Interviewer: How does a small protein grip a site that offers an exposed strand edge, with hydrophobic patches and acidic side chains around it? The target is a GIY-YIG nuclease family protein from Actinomycetes, and the binder is a 74-residue minibinder.

The target sequence is: MSSAPFDVPTCLYRLYDREGRLLYIGITVNPQSRFGQHAEDKAWWPEVDTESIALVWFDTRAEAEKLELLAVRDERPLHNVVTADAEGRTRFIKIPGRPCGRPPTVLTLHQEQLLQDAAAAGEKADEADRKLWDAVQAARAGGVPDVLLCERSGVSRATLNRRLGPRAA

The starting binder is: GPPRLFNVQPLVLRKDENGKYKPSSKWVTVDESDLSDGSAVERSLRLDDDDDDYILYFTKRPKSGAYHARLRKA

Folding the sequences together gives this model.
Amino acid sequence: MSSAPFDVPTCLYRLYDREGRLLYIGITVNPQSRFGQHAEDKAWWPEVDTESIALVWFDTRAEAEKLELLAVRDERPLHNVVTADAEGRTRFIKIPGRPCGRPPTVLTLHQEQLLQDAAAAGEKADEADRKLWDAVQAARAGGVPDVLLCERSGVSRATLNRRLGPRAA
Amino acid sequence: GPPRLFNVQPLVLRKDENGKYKPSSKWVTVDESDLSDGSAVERSLRLDDDDDDYILYFTKRPKSGAYHARLRKA
């Protein structure tokens, strides 16, 4: 009996060379791990312009898989492998199921609910983060000293400098 | 219905001193209604701790409907 695939935020990405030629289209739930894997096992990885990558995040793996298929067929990236399965159907290479320490491709219903709750909380946190940094930036522009701003907003001085840079001259 | 919003994450892969890639901390939200006539959305942005300015492109492929994002240095 096959398990239903889990739905977790999944990104779609495109890899270009330094001349803008489309090398590869893929999806992943974990881009850092996926690109590390590509760097190890793809002979073409040195051609990739590693400063040209943008990830488009979708709410479900199913949507990302659908759009990956359509994009690969339409855009014909140089290095995507299109293989037949045992029944001769065209397939993309899928991330295998996970033993200990690897991301799973299948979750229990309880794990799926926990992930869904975390994703919803993350969305609210992102909105709050945008509002926080807009307010912090406005306060700096209005002349609030950074020390008071950090004390009252709870943002550390290091985070303030990292996100907004040092106070302008 | 309400407009669809996309979360687009620019990702600059530079190896640190340990050979690990460092992802961007910045997210860009793009409204699908800005793509309604086949035009691309372009956003100028500066990534955390990076001296470089970047341009993020986001568009919808008209034939496949697949969303297309790409980053370049300004």

Designer: A strand edge offers backbone hydrogen bonds, while the nearby side chains call for matching shape and charge. The starting binder lays its first strand along target residues T50 to W57 and reaches the helix around target E75 with another segment. Every structure and binding effect discussed here is computed, not measured.

Interviewer: Each design is compared with the incumbent, the best so far, and changes are always in the binder. Take Y to G at position 54, Y to H at position 67 and H to N at position 68, together.

Designer: Y54 grazes target E51. Y67 makes a backbone hydrogen bond to target R14 and rests on target F58, while H68 lies against target R14 and hydrogen-bonds to target Y16. The design comes out far behind in the prediction. It has no reliable pose, and the blame cannot be divided.

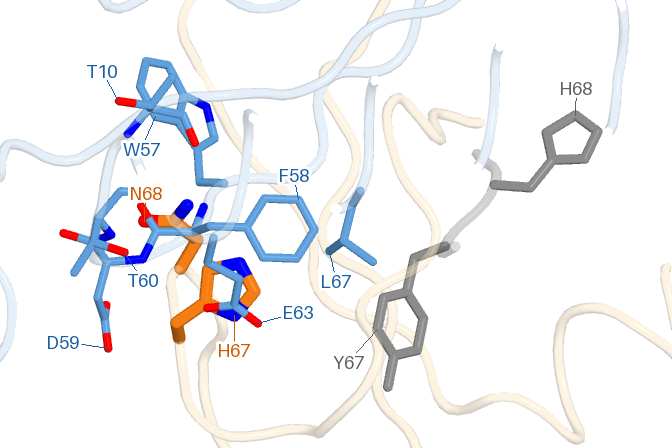
Y to H at position 67 and H to N at position 68, overlaid on the earlier pose near target W57, F58 and E63, with old side chains gray, new ones orange and target residues blue. Throughout, dashed lines are the polar contacts of just the one model drawn; the text follows the consensus of the predictions, so the two can differ.

Interviewer: What about H to T at position 68 alone?

Designer: That is the histidine touching target R14 and Y16. The design ranks higher and becomes the incumbent. Threonine keeps the R14 packing without the Y16 bond. Elsewhere, binder Y21 gains target T50, while binder L11 and L13 lose some packing. Threonine's branched side chain may suit this strand better, though the contacts alone don't explain the gain.

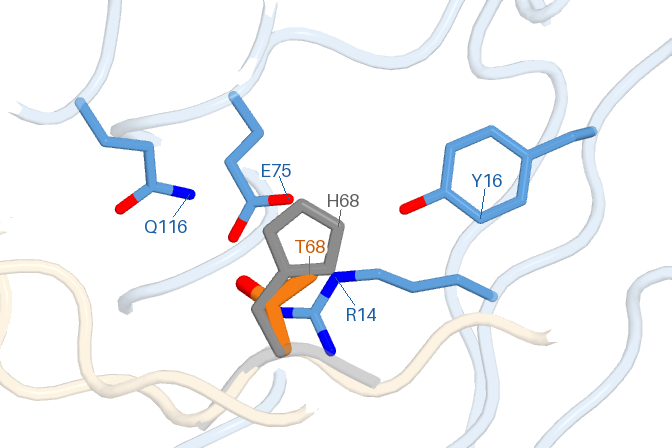
H to T at position 68, with target R14, Y16 and E75.

Interviewer: And Q to Y at position 9?

Designer: Q9 pairs its backbone with target L55, packs against it and hydrogen-bonds to target W57. The calculation strongly disfavors the change. Tyrosine keeps L55 and presses on W57, but the hydrogen bond goes, as do the contacts that binder N7 and W27 make with W57. The ring probably crowds that end of the strand pairing.

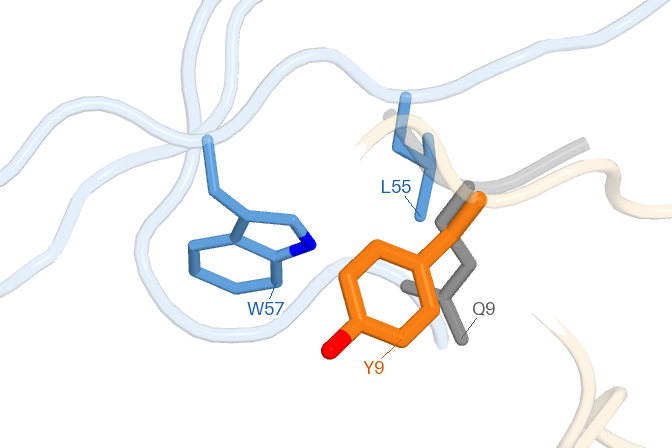
Q to Y at position 9, with target L55 and W57.

Interviewer: Y to V at position 57?

Designer: Y57 has no lasting contact with the target, and the change is predicted to be neutral. Valine makes none either, which probably explains the tolerance.

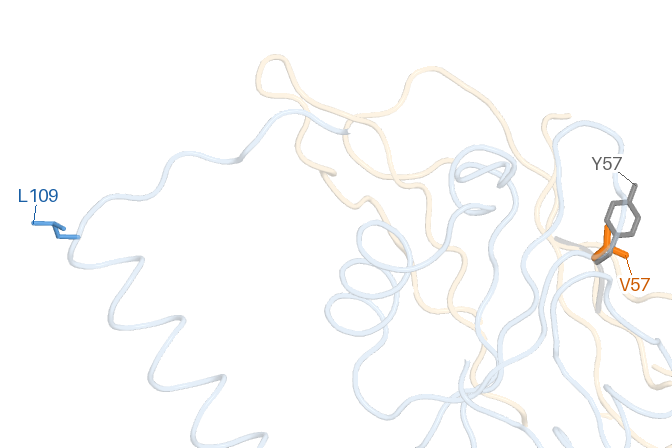
Y to V at position 57, with target L109.

Interviewer: Suppose we combine R to P at position 4, L to A at position 56 and F to M at position 58.

Designer: R4 forms a salt bridge with target E63, L56 brushes target A54, and F58 sits on target V56. This design ranks much lower. No dependable pose emerges. Losing the charge or the hydrophobic bulk could each matter, but neither is isolated.

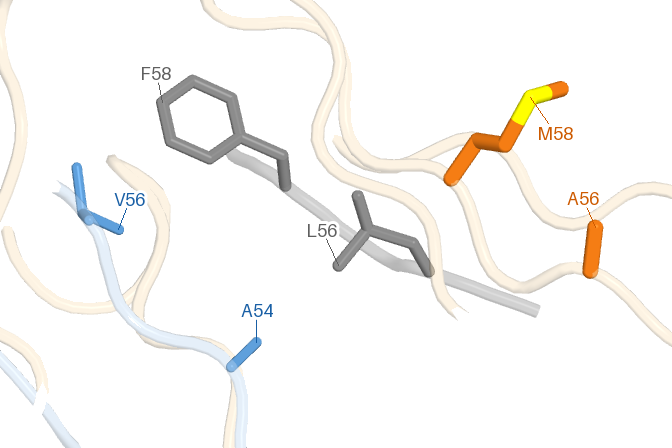
F to M at position 58 and L to A at position 56, overlaid on the earlier pose near target A54 and V56.

Interviewer: How does R to L at position 61 fare?

Designer: R61 forms salt bridges with target D74 and E75 and lies against E75. The ranking hardly moves. Leucine keeps the packing, and binder S64 gains a backbone hydrogen bond to D74. Exposed salt bridges may add little here, since water competes for the charges.

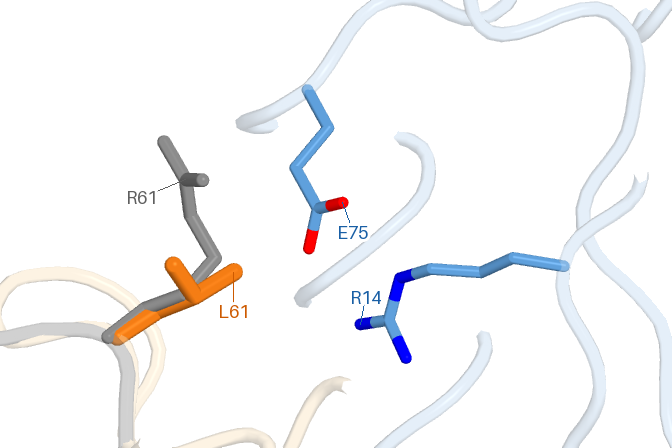
R to L at position 61, with target R14 and E75.

Interviewer: Now W to F at position 27, G to H at position 38 and K to H at position 63.

Designer: W27 rests on target W57, and the other two have no steady partner in the incumbent. The design comes out level. Phenylalanine still meets W57 and neither histidine engages the target, so a smaller ring seems adequate in this combination.

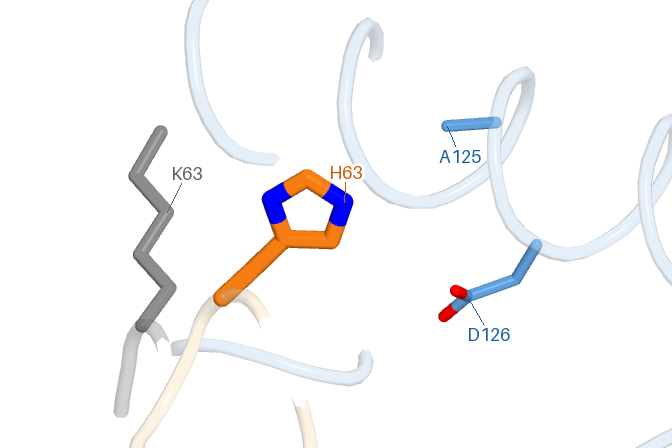
K to H at position 63, with target A125 and D126.

Interviewer: What happens with V to F at position 8?

Designer: V8 only skims target A54 and L55. The change is predicted to be strongly deleterious. The new ring reaches target V56, but binder F58 loses V56 and binder F6 loses target F58. It appears to displace packing that is already useful.

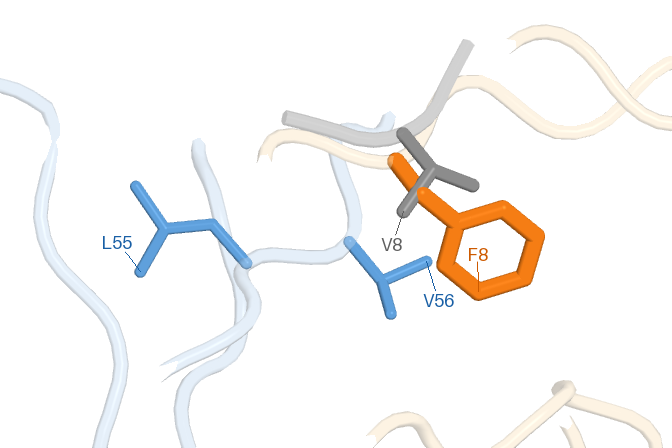
V to F at position 8, with target L55 and V56.

Interviewer: And A to Y at position 66?

Designer: A66 touches target A71. The calculation has no real preference, so the incumbent stays. Tyrosine spreads across target L67, L70, A71 and D74 and hydrogen-bonds to E75, while binder R61 and S64 lose contacts on that helix. The gains and losses may cancel.

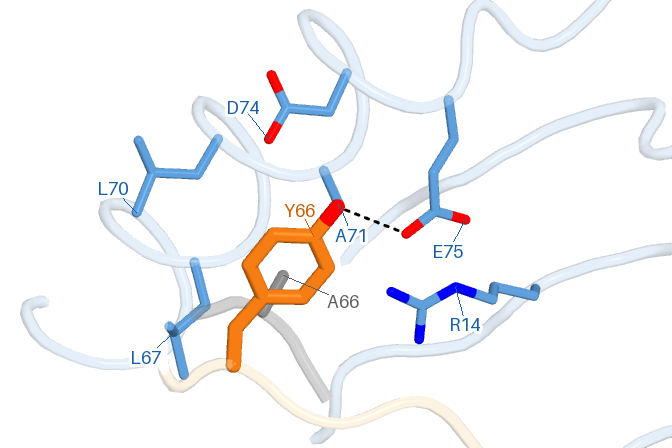
A to Y at position 66, with target L67, L70, A71, D74 and E75.

Interviewer: K to F at position 73?

Designer: K73 makes a salt bridge with target E51. The design badly underperforms in silico, with no trustworthy pose. Phenylalanine cannot pair with a carboxylate, and a hydrophobic ring may be poorly suited to this polar spot.

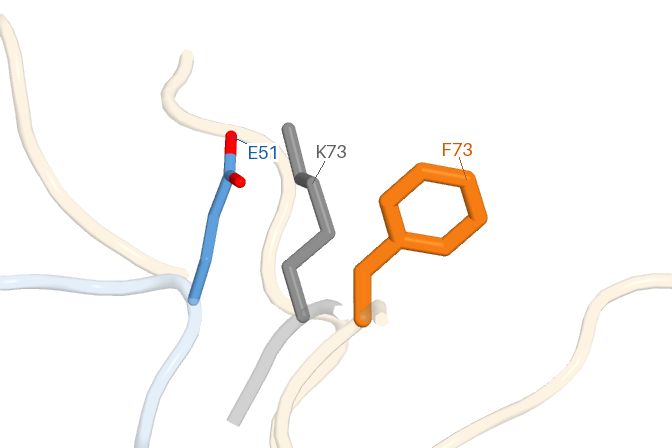
K to F at position 73, overlaid on the earlier pose near target E51.

Interviewer: What of A to N at position 40?

Designer: A40 is in a loop with no persistent target contact. The design ranks about the same. The pose shifts, but asparagine finds no partner either.

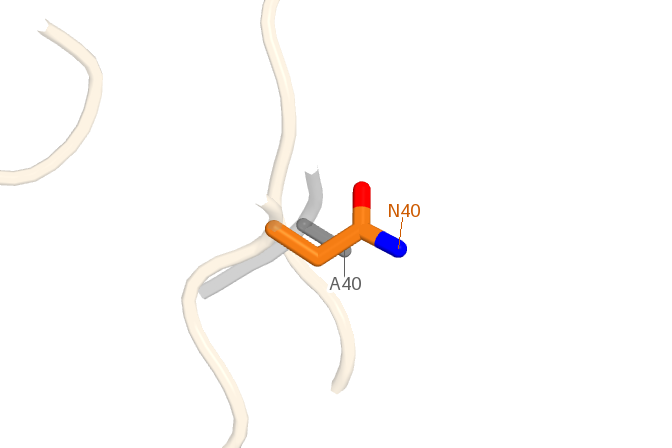
A to N at position 40, with no target residue close enough to draw.

Interviewer: Consider P to A at position 10, L to M at position 11 and T to S at position 68.

Designer: P10 lightly touches target I53 and A54. L11 packs against target F35 and pairs its backbone with target I53, and T68 leans on target R14. The combination is heavily disfavored. Without a credible pose, this design alone cannot show which change is responsible.

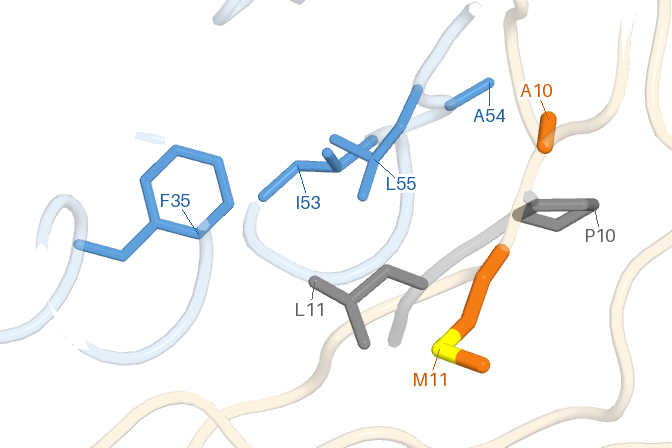
L to M at position 11 and P to A at position 10, overlaid on the earlier pose near target F35, I53, A54 and L55.

Interviewer: How about W to I at position 27, T to Y at position 68 and L to Y at position 71?

Designer: W27 meets target W57 and T68 meets target R14, while L71 packs and pairs its backbone with target S52. The prediction puts this design far behind. Its pose is unresolved. The tyrosines may crowd the interface, or isoleucine may replace the ring poorly.

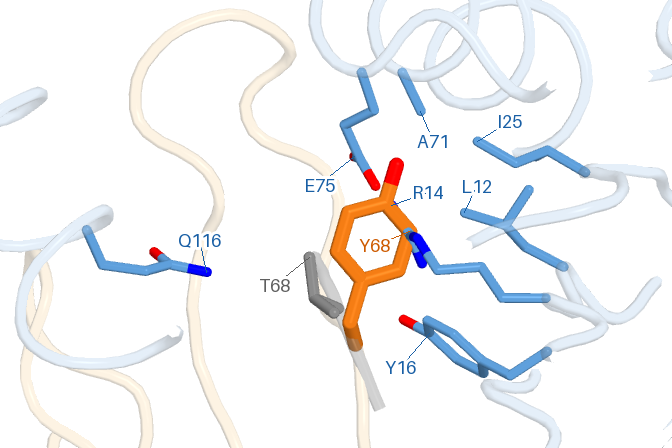
T to Y at position 68, overlaid on the earlier pose near target R14, Y16 and E75.

Interviewer: Take L to M at position 11, D to N at position 49 and A to V at position 66.

Designer: L11 contacts target F35 and I53, D49 has no regular partner, and A66 touches target A71. This design outperforms the incumbent in silico, and all three changes carry forward. Methionine keeps F35 and the I53 backbone bond and adds L55. Valine covers L67, L70 and A71, while N49 stays clear of the target. Some packing is lost, including binder Y67 on target F58. Better filling of the two hydrophobic patches is a plausible reason, but no single change can take the credit.

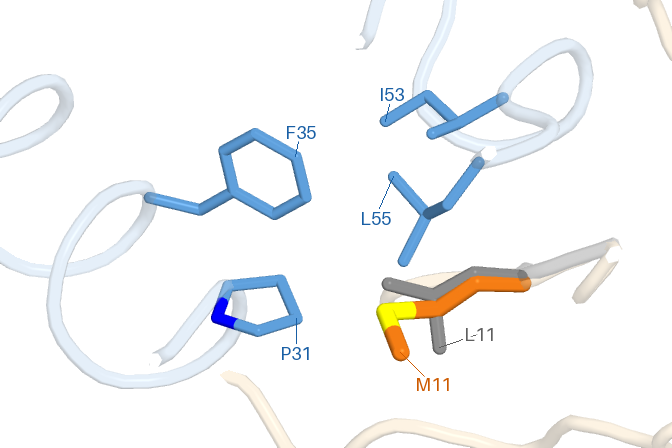
L to M at position 11, with target P31, F35, I53 and L55.

Interviewer: And P to A at position 10 by itself?

Designer: P10 has just its light contact with target I53 and A54. The design ranks far lower and lacks a reliable pose. Proline restricts the backbone, so it may hold the strand in shape for pairing. This change could also account for the earlier failure that includes it.

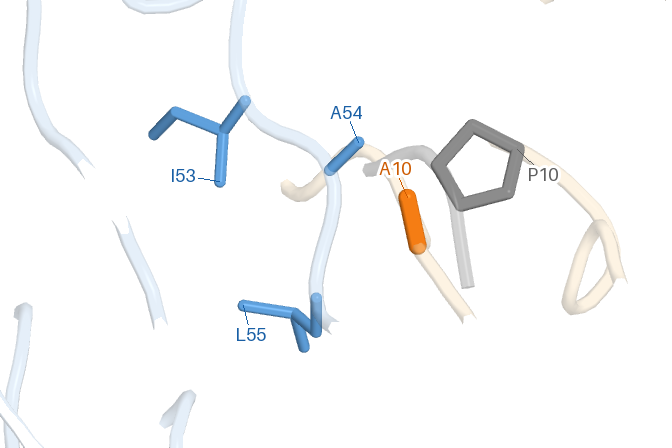
P to A at position 10, overlaid on the earlier pose near target I53, A54 and L55.

Interviewer: S to T at position 64?

Designer: S64 packs against target D74 and hydrogen-bonds to it. The predicted effect is neutral. Threonine keeps only the packing, but binder K63 gains a salt bridge to D74, which may compensate.

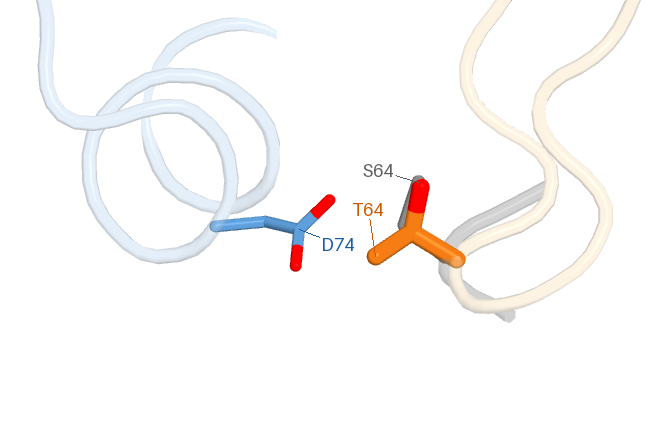
S to T at position 64, with target D74.

Interviewer: What about K to R at position 73?

Designer: In this incumbent, K73 only just reaches target E51. The two designs come out about even. Arginine forms a salt bridge with E51 for no evident benefit. Given the phenylalanine result, a flexible, positive side chain may matter more than that particular bond.

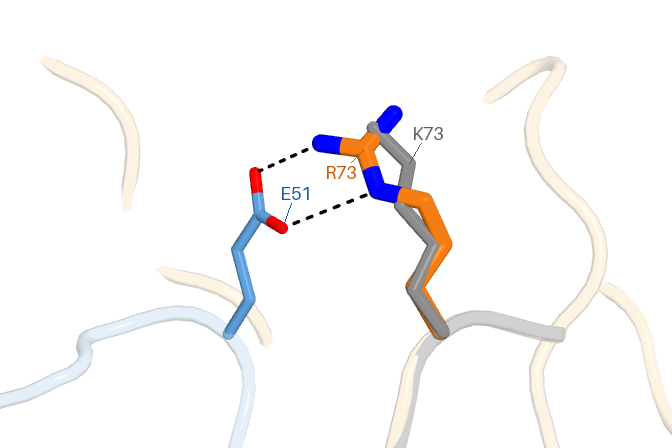
K to R at position 73, with target E51.

Interviewer: And Y to S at position 54?

Designer: Y54 has only a glancing contact with target E51. The change is predicted to be severely deleterious, leaving no dependable pose. So slight a contact doesn't explain that. The ring may support the binder's own fold, which would also fit the failure of the design with glycine here.

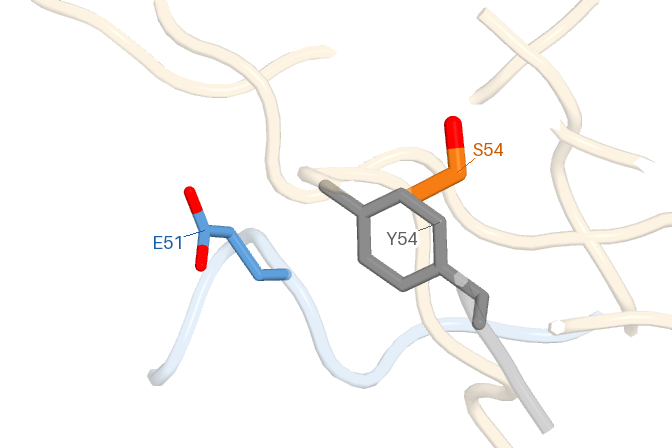
Y to S at position 54, overlaid on the earlier pose near target E51.

Interviewer: Which design is best overall?

Designer: The one with H to T at position 68, L to M at position 11, D to N at position 49 and A to V at position 66. It ranks far above the start, with a confidently predicted interface.

Its sequence is: GPPRLFNVQPMVLRKDENGKYKPSSKWVTVDESDLSDGSAVERSLRLDNDDDDYILYFTKRPKSGVYTARLRKA

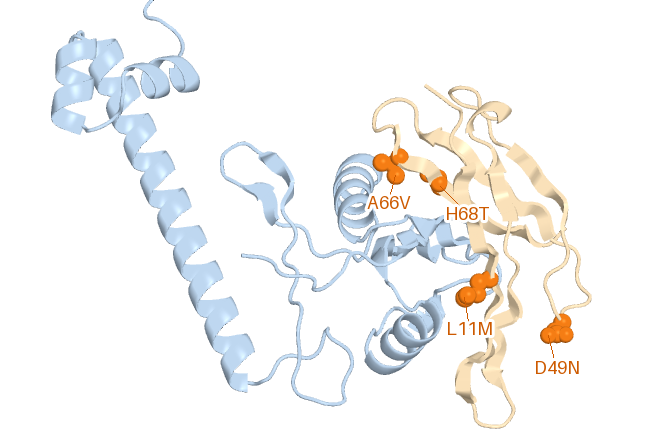
The final complex, with the target pale blue, the binder pale orange and side chains that differ from the start as orange spheres.

Interviewer: So what does this target want from a binder?

Designer: The predictions favor backbone pairing along its exposed strand: binder N7, Q9, M11, L13 and L71 with target W57, L55, I53, T50 and S52, respectively. Around that, they favor hydrophobic side chains at binder positions 11 and 13 against target F35, and aromatics at 27 and 58 against target W57 and V56. The best design also has a compact valine at 66 on the target helix and threonine at 68 against target R14.

Lysine or arginine suits binder position 73 near target E51, whereas the charge at 61 appears dispensable. The calculation argues against phenylalanine at 8 or 73, tyrosine at 9, and replacing binder P10 or Y54 with small residues, however little those two touch the target. Added contacts seem to help only when they spare the existing ones.